# Editing a nanobody against a rhodanese domain-containing protein

Target, a rhodanese domain-containing protein from Pseudomonadota: MKLIKWLFVLGTLAVLPTVGQAQNKSEAQTEVACGTIDMLGLEALINSKAPFVLIDARTDKYFDGTLIAGAKRLSVESSQADVEKLLPSKDALIVVYCAGVGCPASKMMAGRLIKEGYKNVIDYHHGIREWKANNKPIEKL

Starting nanobody: QVQLVESGGGLVQAGGSLRLSCAASGFTGGIRVRYWYRQAPGKEREWVAAIDIVLGIIEYADSVKGRFTISRDNAKNTVYLQMNSLKPEDTAVYYCYVRKGGEYWGQGTQVTVSA

Backbone model:
Amino acid sequence: MKLIKWLFVLGTLAVLPTVGQAQNKSEAQTEVACGTIDMLGLEALINSKAPFVLIDARTDKYFDGTLIAGAKRLSVESSQADVEKLLPSKDALIVVYCAGVGCPASKMMAGRLIKEGYKNVIDYHHGIREWKANNKPIEKL
Amino acid sequence: QVQLVESGGGLVQAGGSLRLSCAASGFTGGIRVRYWYRQAPGKEREWVAAIDIVLGIIEYADSVKGRFTISRDNAKNTVYLQMNSLKPEDTAVYYCYVRKGGEYWGQGTQVTVSA
Repeated sequence: MKLIKWLFVLGTLAVLPTVGQAQNKSEAQTEVACGTIDMLGLEALINSKAPFVLIDARTDKYFDGTLIAGAKRLSVESSQADVEKLLPSKDALIVVYCAGVGCPASKMMAGRLIKEGYKNVIDYHHGIREWKANNKPIEKL
Repeated sequence: QVQLVESGGGLVQAGGSLRLSCAASGFTGGIRVRYWYRQAPGKEREWVAAIDIVLGIIEYADSVKGRFTISRDNAKNTVYLQMNSLKPEDTAVYYCYVRKGGEYWGQGTQVTVSA
């Protein structure tokens, strides 16, 4: 017979979930969602002969004069004209890579391409450092 | 003749906060991506955060996600790094970095986080 007083107290707490008011402050999360591919996936894609564009996004800090075989260079600092010359179709399959896990450039470039309307952008997160360590094909620039 | 000047470093207790600034000057045509790096004693310089000041795209190193926030004031040619929930392992010299025809580093600002 004292249970009704407990319900009044609980009723004032249960509905006040601090739902979602902090959503107006978006500075904490601005990553652009991007799919990923691993080394074996990229190798299979290359071996399949399916058409795609492979982008080396490294800045000069990480660039050593070698590329994953078949790659072209584009950086986040490239002009819009240079981007559109290399990537004339928004529907193209694009794989972007950098040096490795600690290199921001592939994610920055992928994010730029997605915001510019490219629909099929994939990040090779472990980059050319992993590719070389596993003796996969490279080209000298 | 791009110049980068960091400020806002200091000594803080674990769990505390600091706000770093990087003011850029002496450039023509603008600089698109601004980077924060850090270097702890005896370690290689490591990337911390980046911002594309045109598109607003932001990336963080995994070790600082959820604790650090990069932002910009384009009118002042300045980027900021708000560092919250600081840990002793965040102790480092923090550098601003840009790439425009060459590599440009600031002089660095020391951040020391005491246990």

The site is largely helical. The binder's CDR1 loop meets target Val76, Glu77 and Pro104, CDR2 lies along the target helix from Lys107 to Lys115, and CDR3 faces target Asp60 and Lys61. Residues are numbered sequentially along each chain, not by an antibody scheme.

All structures and binding outcomes here are computed predictions, not measurements. Each design makes one edit to the running best, initially the starting nanobody.

## Glu103Tyr

Binder Glu103, in CDR3, rests against target Lys61 and hydrogen-bonds to its backbone. Is binding diminished in the Glu103Tyr variant?

Prediction: Yes, diminished, so the starting design stays. Tyrosine leans on target Asp60 and lets go of Lys61. An acidic side chain may suit the neighbourhood of that lysine better than a neutral ring.

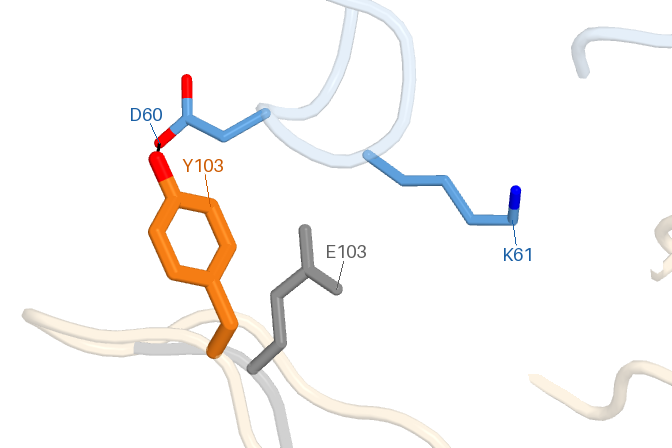
Glu103Tyr beside target Asp60 and Lys61, with the old side chain gray, the new one orange and target residues blue. The close-ups each come from a single predicted structure, whose polar contacts are dashed; some don't hold up in repeat predictions, and the text doesn't count them.

## Ile31Val

Binder Ile31, in CDR1, has no lasting contact with the target. How does Ile31Val alter the way the binder recognises the site?

Prediction: Recognition improves, and this becomes the running best. Valine, one carbon smaller, only grazes target Glu77, which hardly explains the gain. It may help the loop settle.

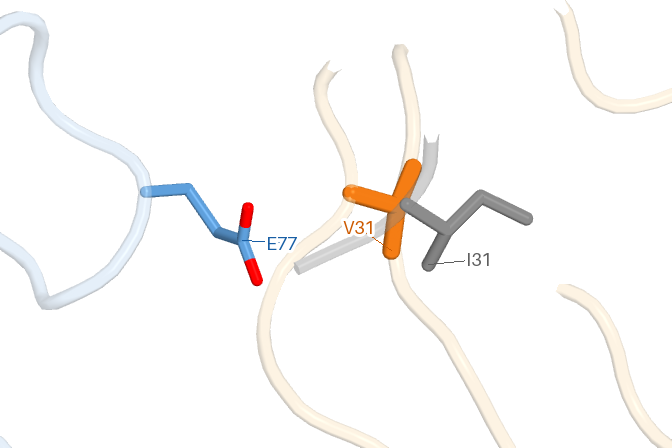
Ile31Val beside target Glu77.

## Glu103Tyr with Val31 in place

Binder Glu103 still lies against target Lys61 and bonds to its backbone. Would this binder bind better or worse after Glu103Tyr?

Prediction: Worse, apparently, and glutamate stays. This time tyrosine touches target Asp60 and Lys61 and hydrogen-bonds to both backbones. Since it loses in either arrangement, the missing negative charge is a plausible cause.

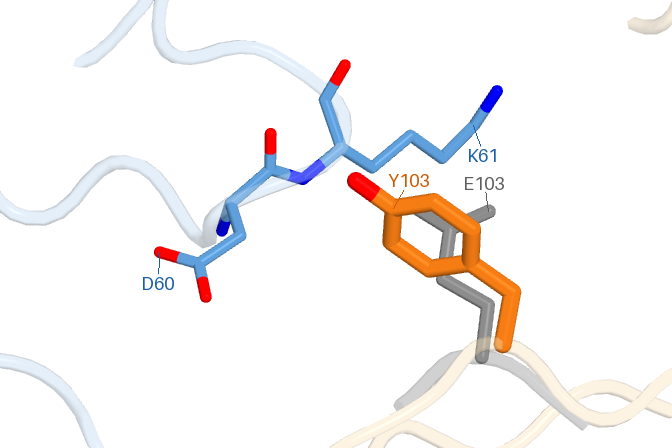
Glu103Tyr with target Asp60 and Lys61.

## Ile57Tyr

Binder Ile57, in CDR2, nestles among target Val32, Met108, Gly111, Arg112 and Lys115. If Ile57Tyr were adopted, would it be worth keeping?

Prediction: Not especially; binding barely changes, and isoleucine stays. The ring retains these partners except Arg112. Binder Leu55 gains contact with target Lys115, while binder Ile58 loses a backbone hydrogen bond to target Thr30. The patch seems to accept either large side chain.

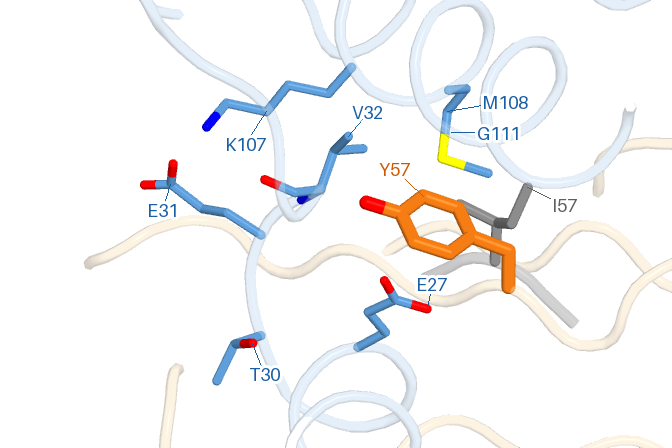
Ile57Tyr among target residues including Val32, Lys107, Met108 and Gly111.

## Gly30Ile

Binder Gly30, in CDR1, just brushes target Glu77. Is binding diminished when Gly30Ile adds a branched side chain?

Prediction: No, it is about the same, and the running best stands. Isoleucine also only skims Glu77, so its hydrophobic bulk probably finds little to cover.

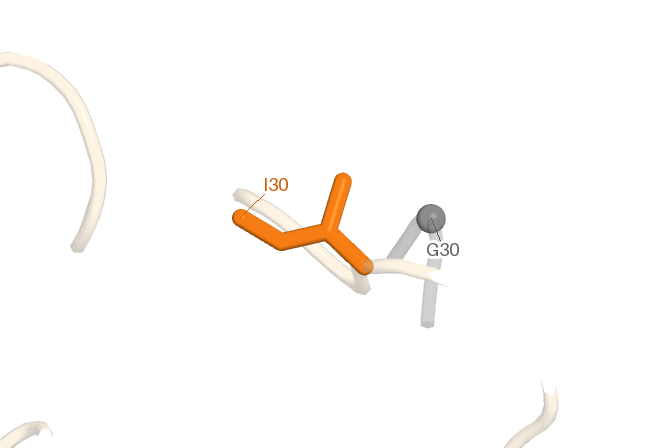
Gly30Ile, with no target residue near enough to draw.

## Val33Lys

Binder Val33, in CDR1, sits against target Val76 and Met108, and its backbone hydrogen-bonds to target Glu77. How does Val33Lys alter recognition?

Prediction: Recognition worsens sharply, so valine stays. The variant cannot be placed reliably on the target, leaving its contacts unknown. A long, charged side chain is probably a poor match for two hydrophobic neighbours, since burying a charge strips away its water.

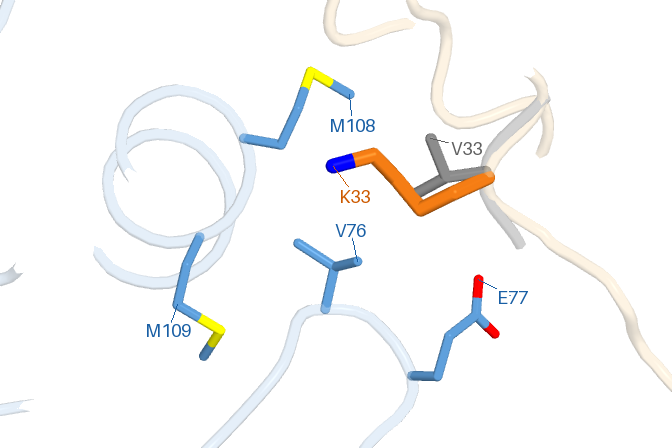
Val33Lys laid onto the earlier design's pose, with target Val76, Glu77, Met108 and Met109.

## Arg32Tyr

Binder Arg32, in CDR1, lies against target Arg112 despite their shared positive charge, and its backbone bonds to target Glu77. Would the binder bind better or worse after Arg32Tyr?

Prediction: Much worse, and the edit is dropped. The binder shifts, and tyrosine finds no stable partner. Binder Val33 loses its bond to target Glu77, and binder Tyr37 leaves target Lys61. Arginines can stack their flat ends together, so the like-charge pairing may be useful.

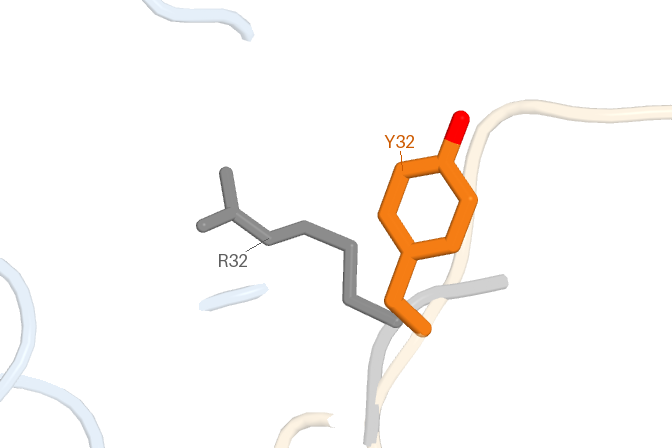
Arg32Tyr with the old binder laid onto the new pose and no target residue near enough to draw.

## Arg32Thr

Here a small polar residue replaces binder Arg32, the partner of target Glu77 and Arg112. Would Arg32Thr be worth keeping?

Prediction: No, binding declines with it. Threonine makes no persistent contact, and binder Val33 again loses its bond to target Glu77, although binder Arg99 gains a salt bridge there. Both replacements suggest that Arg32 helps hold the CDR1 backbone in position.

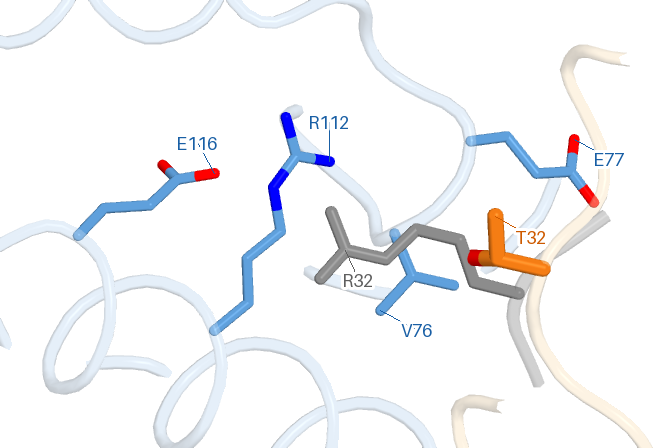
Arg32Thr with target Val76, Glu77, Arg112 and Glu116.

## Gly101Asp

Binder Gly101, in CDR3, has no regular partner on the target. Is binding diminished in the Gly101Asp variant?

Prediction: No; it is enhanced, and the edit joins Ile31Val in the running best. Aspartate has no regular partner either, but binder Arg32, Ile51 and Ile58 gain packing against target Glu77, Gln29 and Thr30, respectively. The benefit looks indirect, perhaps because replacing flexible glycine steadies the loop.

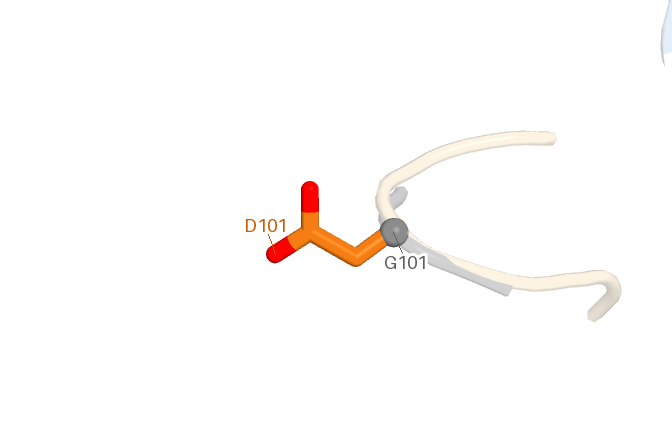
Gly101Asp, with no target residue within drawing range.

## Tyr35Phe

Binder Tyr35, in CDR1, rests on target Pro104. How does Tyr35Phe, which removes only the hydroxyl, alter recognition?

Prediction: Recognition worsens, and tyrosine stays. Phenylalanine keeps Pro104 and adds target Thr59 and Val76. Elsewhere, salt bridges appear while binder Gly56 loses a backbone bond to target Thr30. These mixed changes do not explain the decline, though the hydroxyl seems to matter.

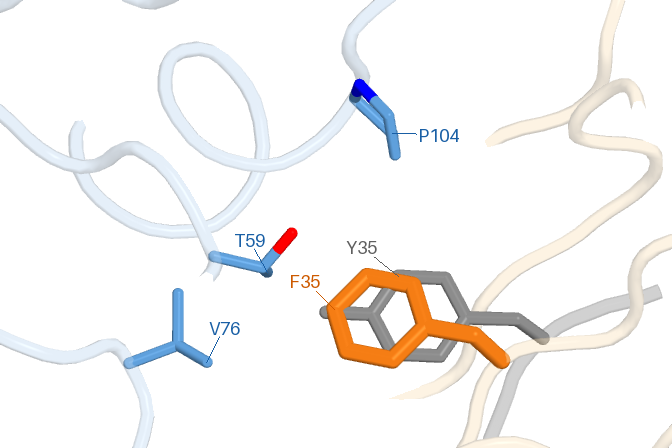
Tyr35Phe with target Thr59, Val76 and Pro104.

## Tyr35Gly

Tyr35Gly removes the whole binder side chain from its place against target Pro104. Would the binder bind better or worse afterwards?

Prediction: Far worse, and the edit is discarded. No dependable bound arrangement emerges. Aromatic rings pack well against proline, so losing this one probably leaves a hole, and glycine may also loosen the backbone.

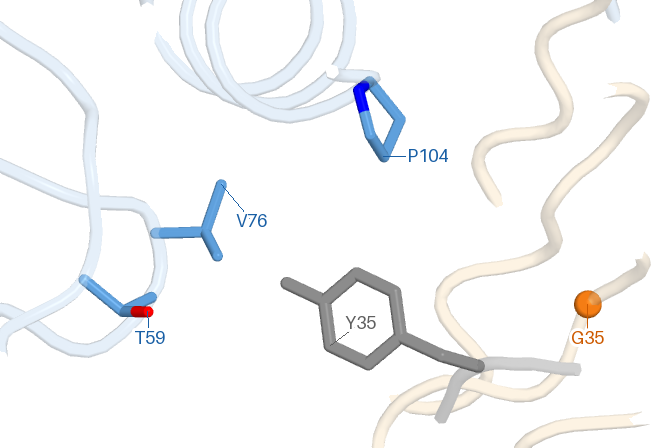
Tyr35Gly with target Thr59, Val76 and Pro104.

## Arg99Ser

Binder Arg99, in CDR3, touches target Thr59 and Asp60 and forms a salt bridge with the latter. If Arg99Ser were adopted, would it be worth keeping?

Prediction: Yes, binding improves with it, and it enters the running best. Serine keeps Thr59 and trades the salt bridge for a hydrogen bond to the Asp60 backbone. Binder Tyr35 and Tyr97 now reach target Thr59, and Tyr97 bonds to the backbone of target Lys61. The shorter side chain may let its neighbours close in.

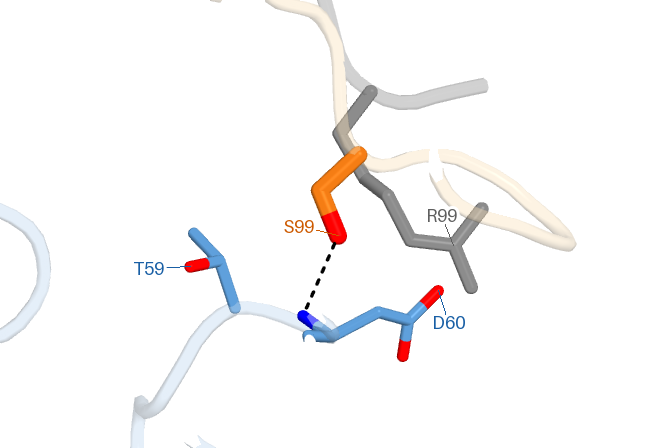
Arg99Ser beside target Thr59 and Asp60.

## Tyr35Asn

Binder Tyr35 now spans target Thr59 and Pro104. Is binding diminished in the Tyr35Asn variant?

Prediction: Yes, diminished, so tyrosine remains. Asparagine scarcely reaches Pro104, and binder Tyr97 and Ser99 lose their bonds to the target backbone. Together, the three replacements suggest that this position needs both a ring and a polar tip.

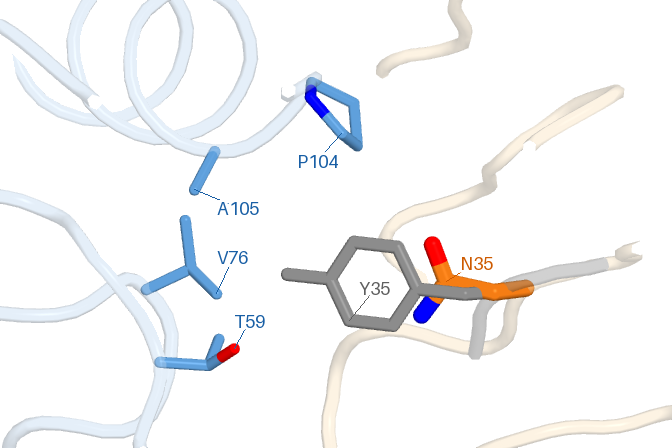
Tyr35Asn with target Thr59, Val76, Pro104 and Ala105.

## Tyr97Lys

Binder Tyr97, in CDR3, contacts target Thr59 and Lys61 and bonds to the Lys61 backbone. How does Tyr97Lys alter recognition?

Prediction: Recognition is essentially unchanged, as is the running best. The new lysine has no consistent target contact. However, binder Ile51 and Ile58 regain target Gln29, and binder Gly56 bonds again to target Thr30, which may offset the losses around CDR3.

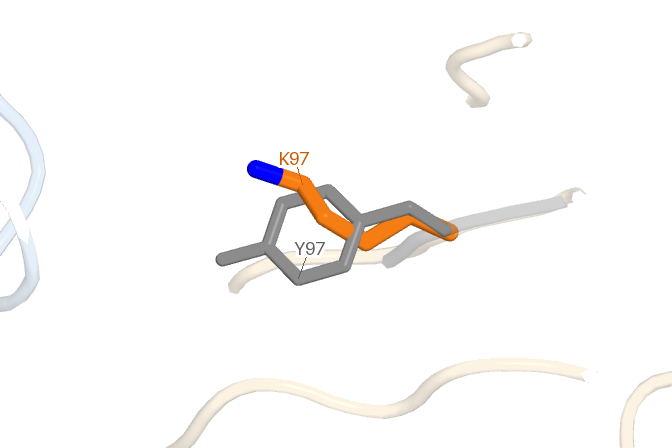
Tyr97Lys with the old binder laid onto the new pose and no target residue close enough to show.

## Tyr97Phe

Tyr97Phe keeps the binder ring that meets target Thr59 and Lys61 but removes its hydroxyl. Would the binder bind better or worse?

Prediction: Neither, it should be similar, and tyrosine stays. Phenylalanine only brushes Lys61, and binder Ser99 and Gly102 lose their bonds to target Asp60. CDR2 again gains contacts, suggesting that the two ends of the interface can compensate for each other.

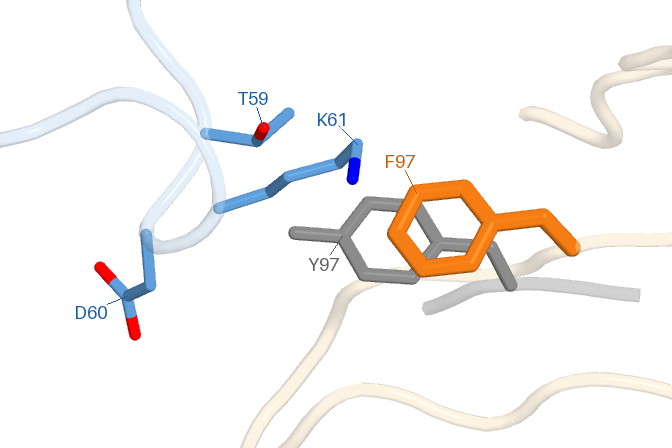
Tyr97Phe with target Thr59, Asp60 and Lys61.

## Val33Trp

Binder Val33 still fits against target Val76 and Met108, its backbone bonded to target Glu77. Would the much larger hydrophobic side chain of Val33Trp be worth keeping?

Prediction: No, binding declines steeply with it. There is no trustworthy pose from which to read contacts. With both lysine and tryptophan faring so poorly, limited room is the simplest inference.

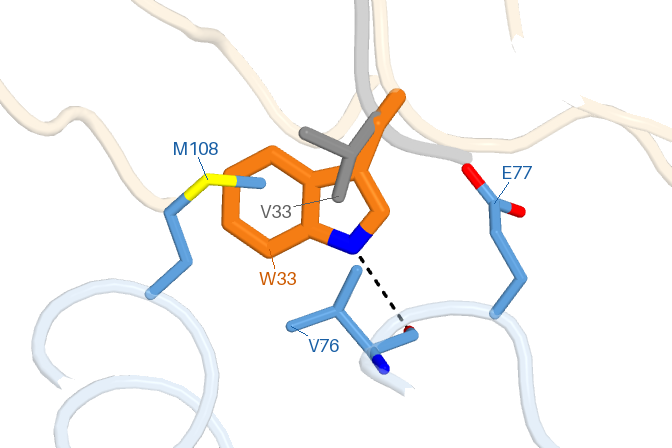
Val33Trp with target Val76, Glu77 and Met108.

## Ile31Val/Arg99Ser/Gly101Asp

The best design overall carries Ile31Val/Arg99Ser/Gly101Asp. It is predicted to bind far better than the starting nanobody, and its interface is modelled with confidence.

Final sequence: QVQLVESGGGLVQAGGSLRLSCAASGFTGGVRVRYWYRQAPGKEREWVAAIDIVLGIIEYADSVKGRFTISRDNAKNTVYLQMNSLKPEDTAVYYCYVSKDGEYWGQGTQVTVSA

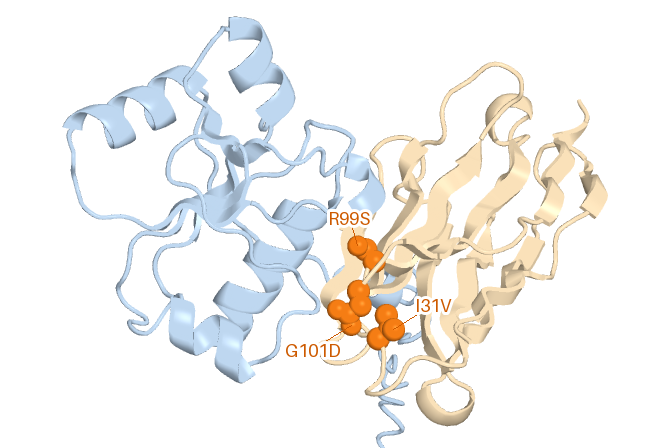
The whole final complex, with the target pale blue, the binder pale orange and side chains that differ from the start as orange spheres.

## What this target wants

The predictions favor three CDR1 residues as the core of the interface. Binder position 32 prefers arginine against target Arg112, position 33 a compact valine against target Val76 and Met108, and position 35 tyrosine against target Thr59 and Pro104. The backbones at binder positions 32 and 33 also hold target Glu77.

In CDR3, they favor a small, polar serine at 99 and an acidic glutamate at 103, bonding to the backbones of target Asp60 and Lys61. Binder Val31 and Asp101 help despite little or no direct contact. Binder position 57 covers the target helix about equally well with isoleucine or tyrosine, and positions 30 and 97 tolerate the replacements tried.

The predictions argue against long or bulky side chains at binder position 33, replacing Arg32 merely to separate like charges, stripping Tyr35 of its ring or hydroxyl, and exchanging Glu103 for tyrosine, even where an edit adds contacts.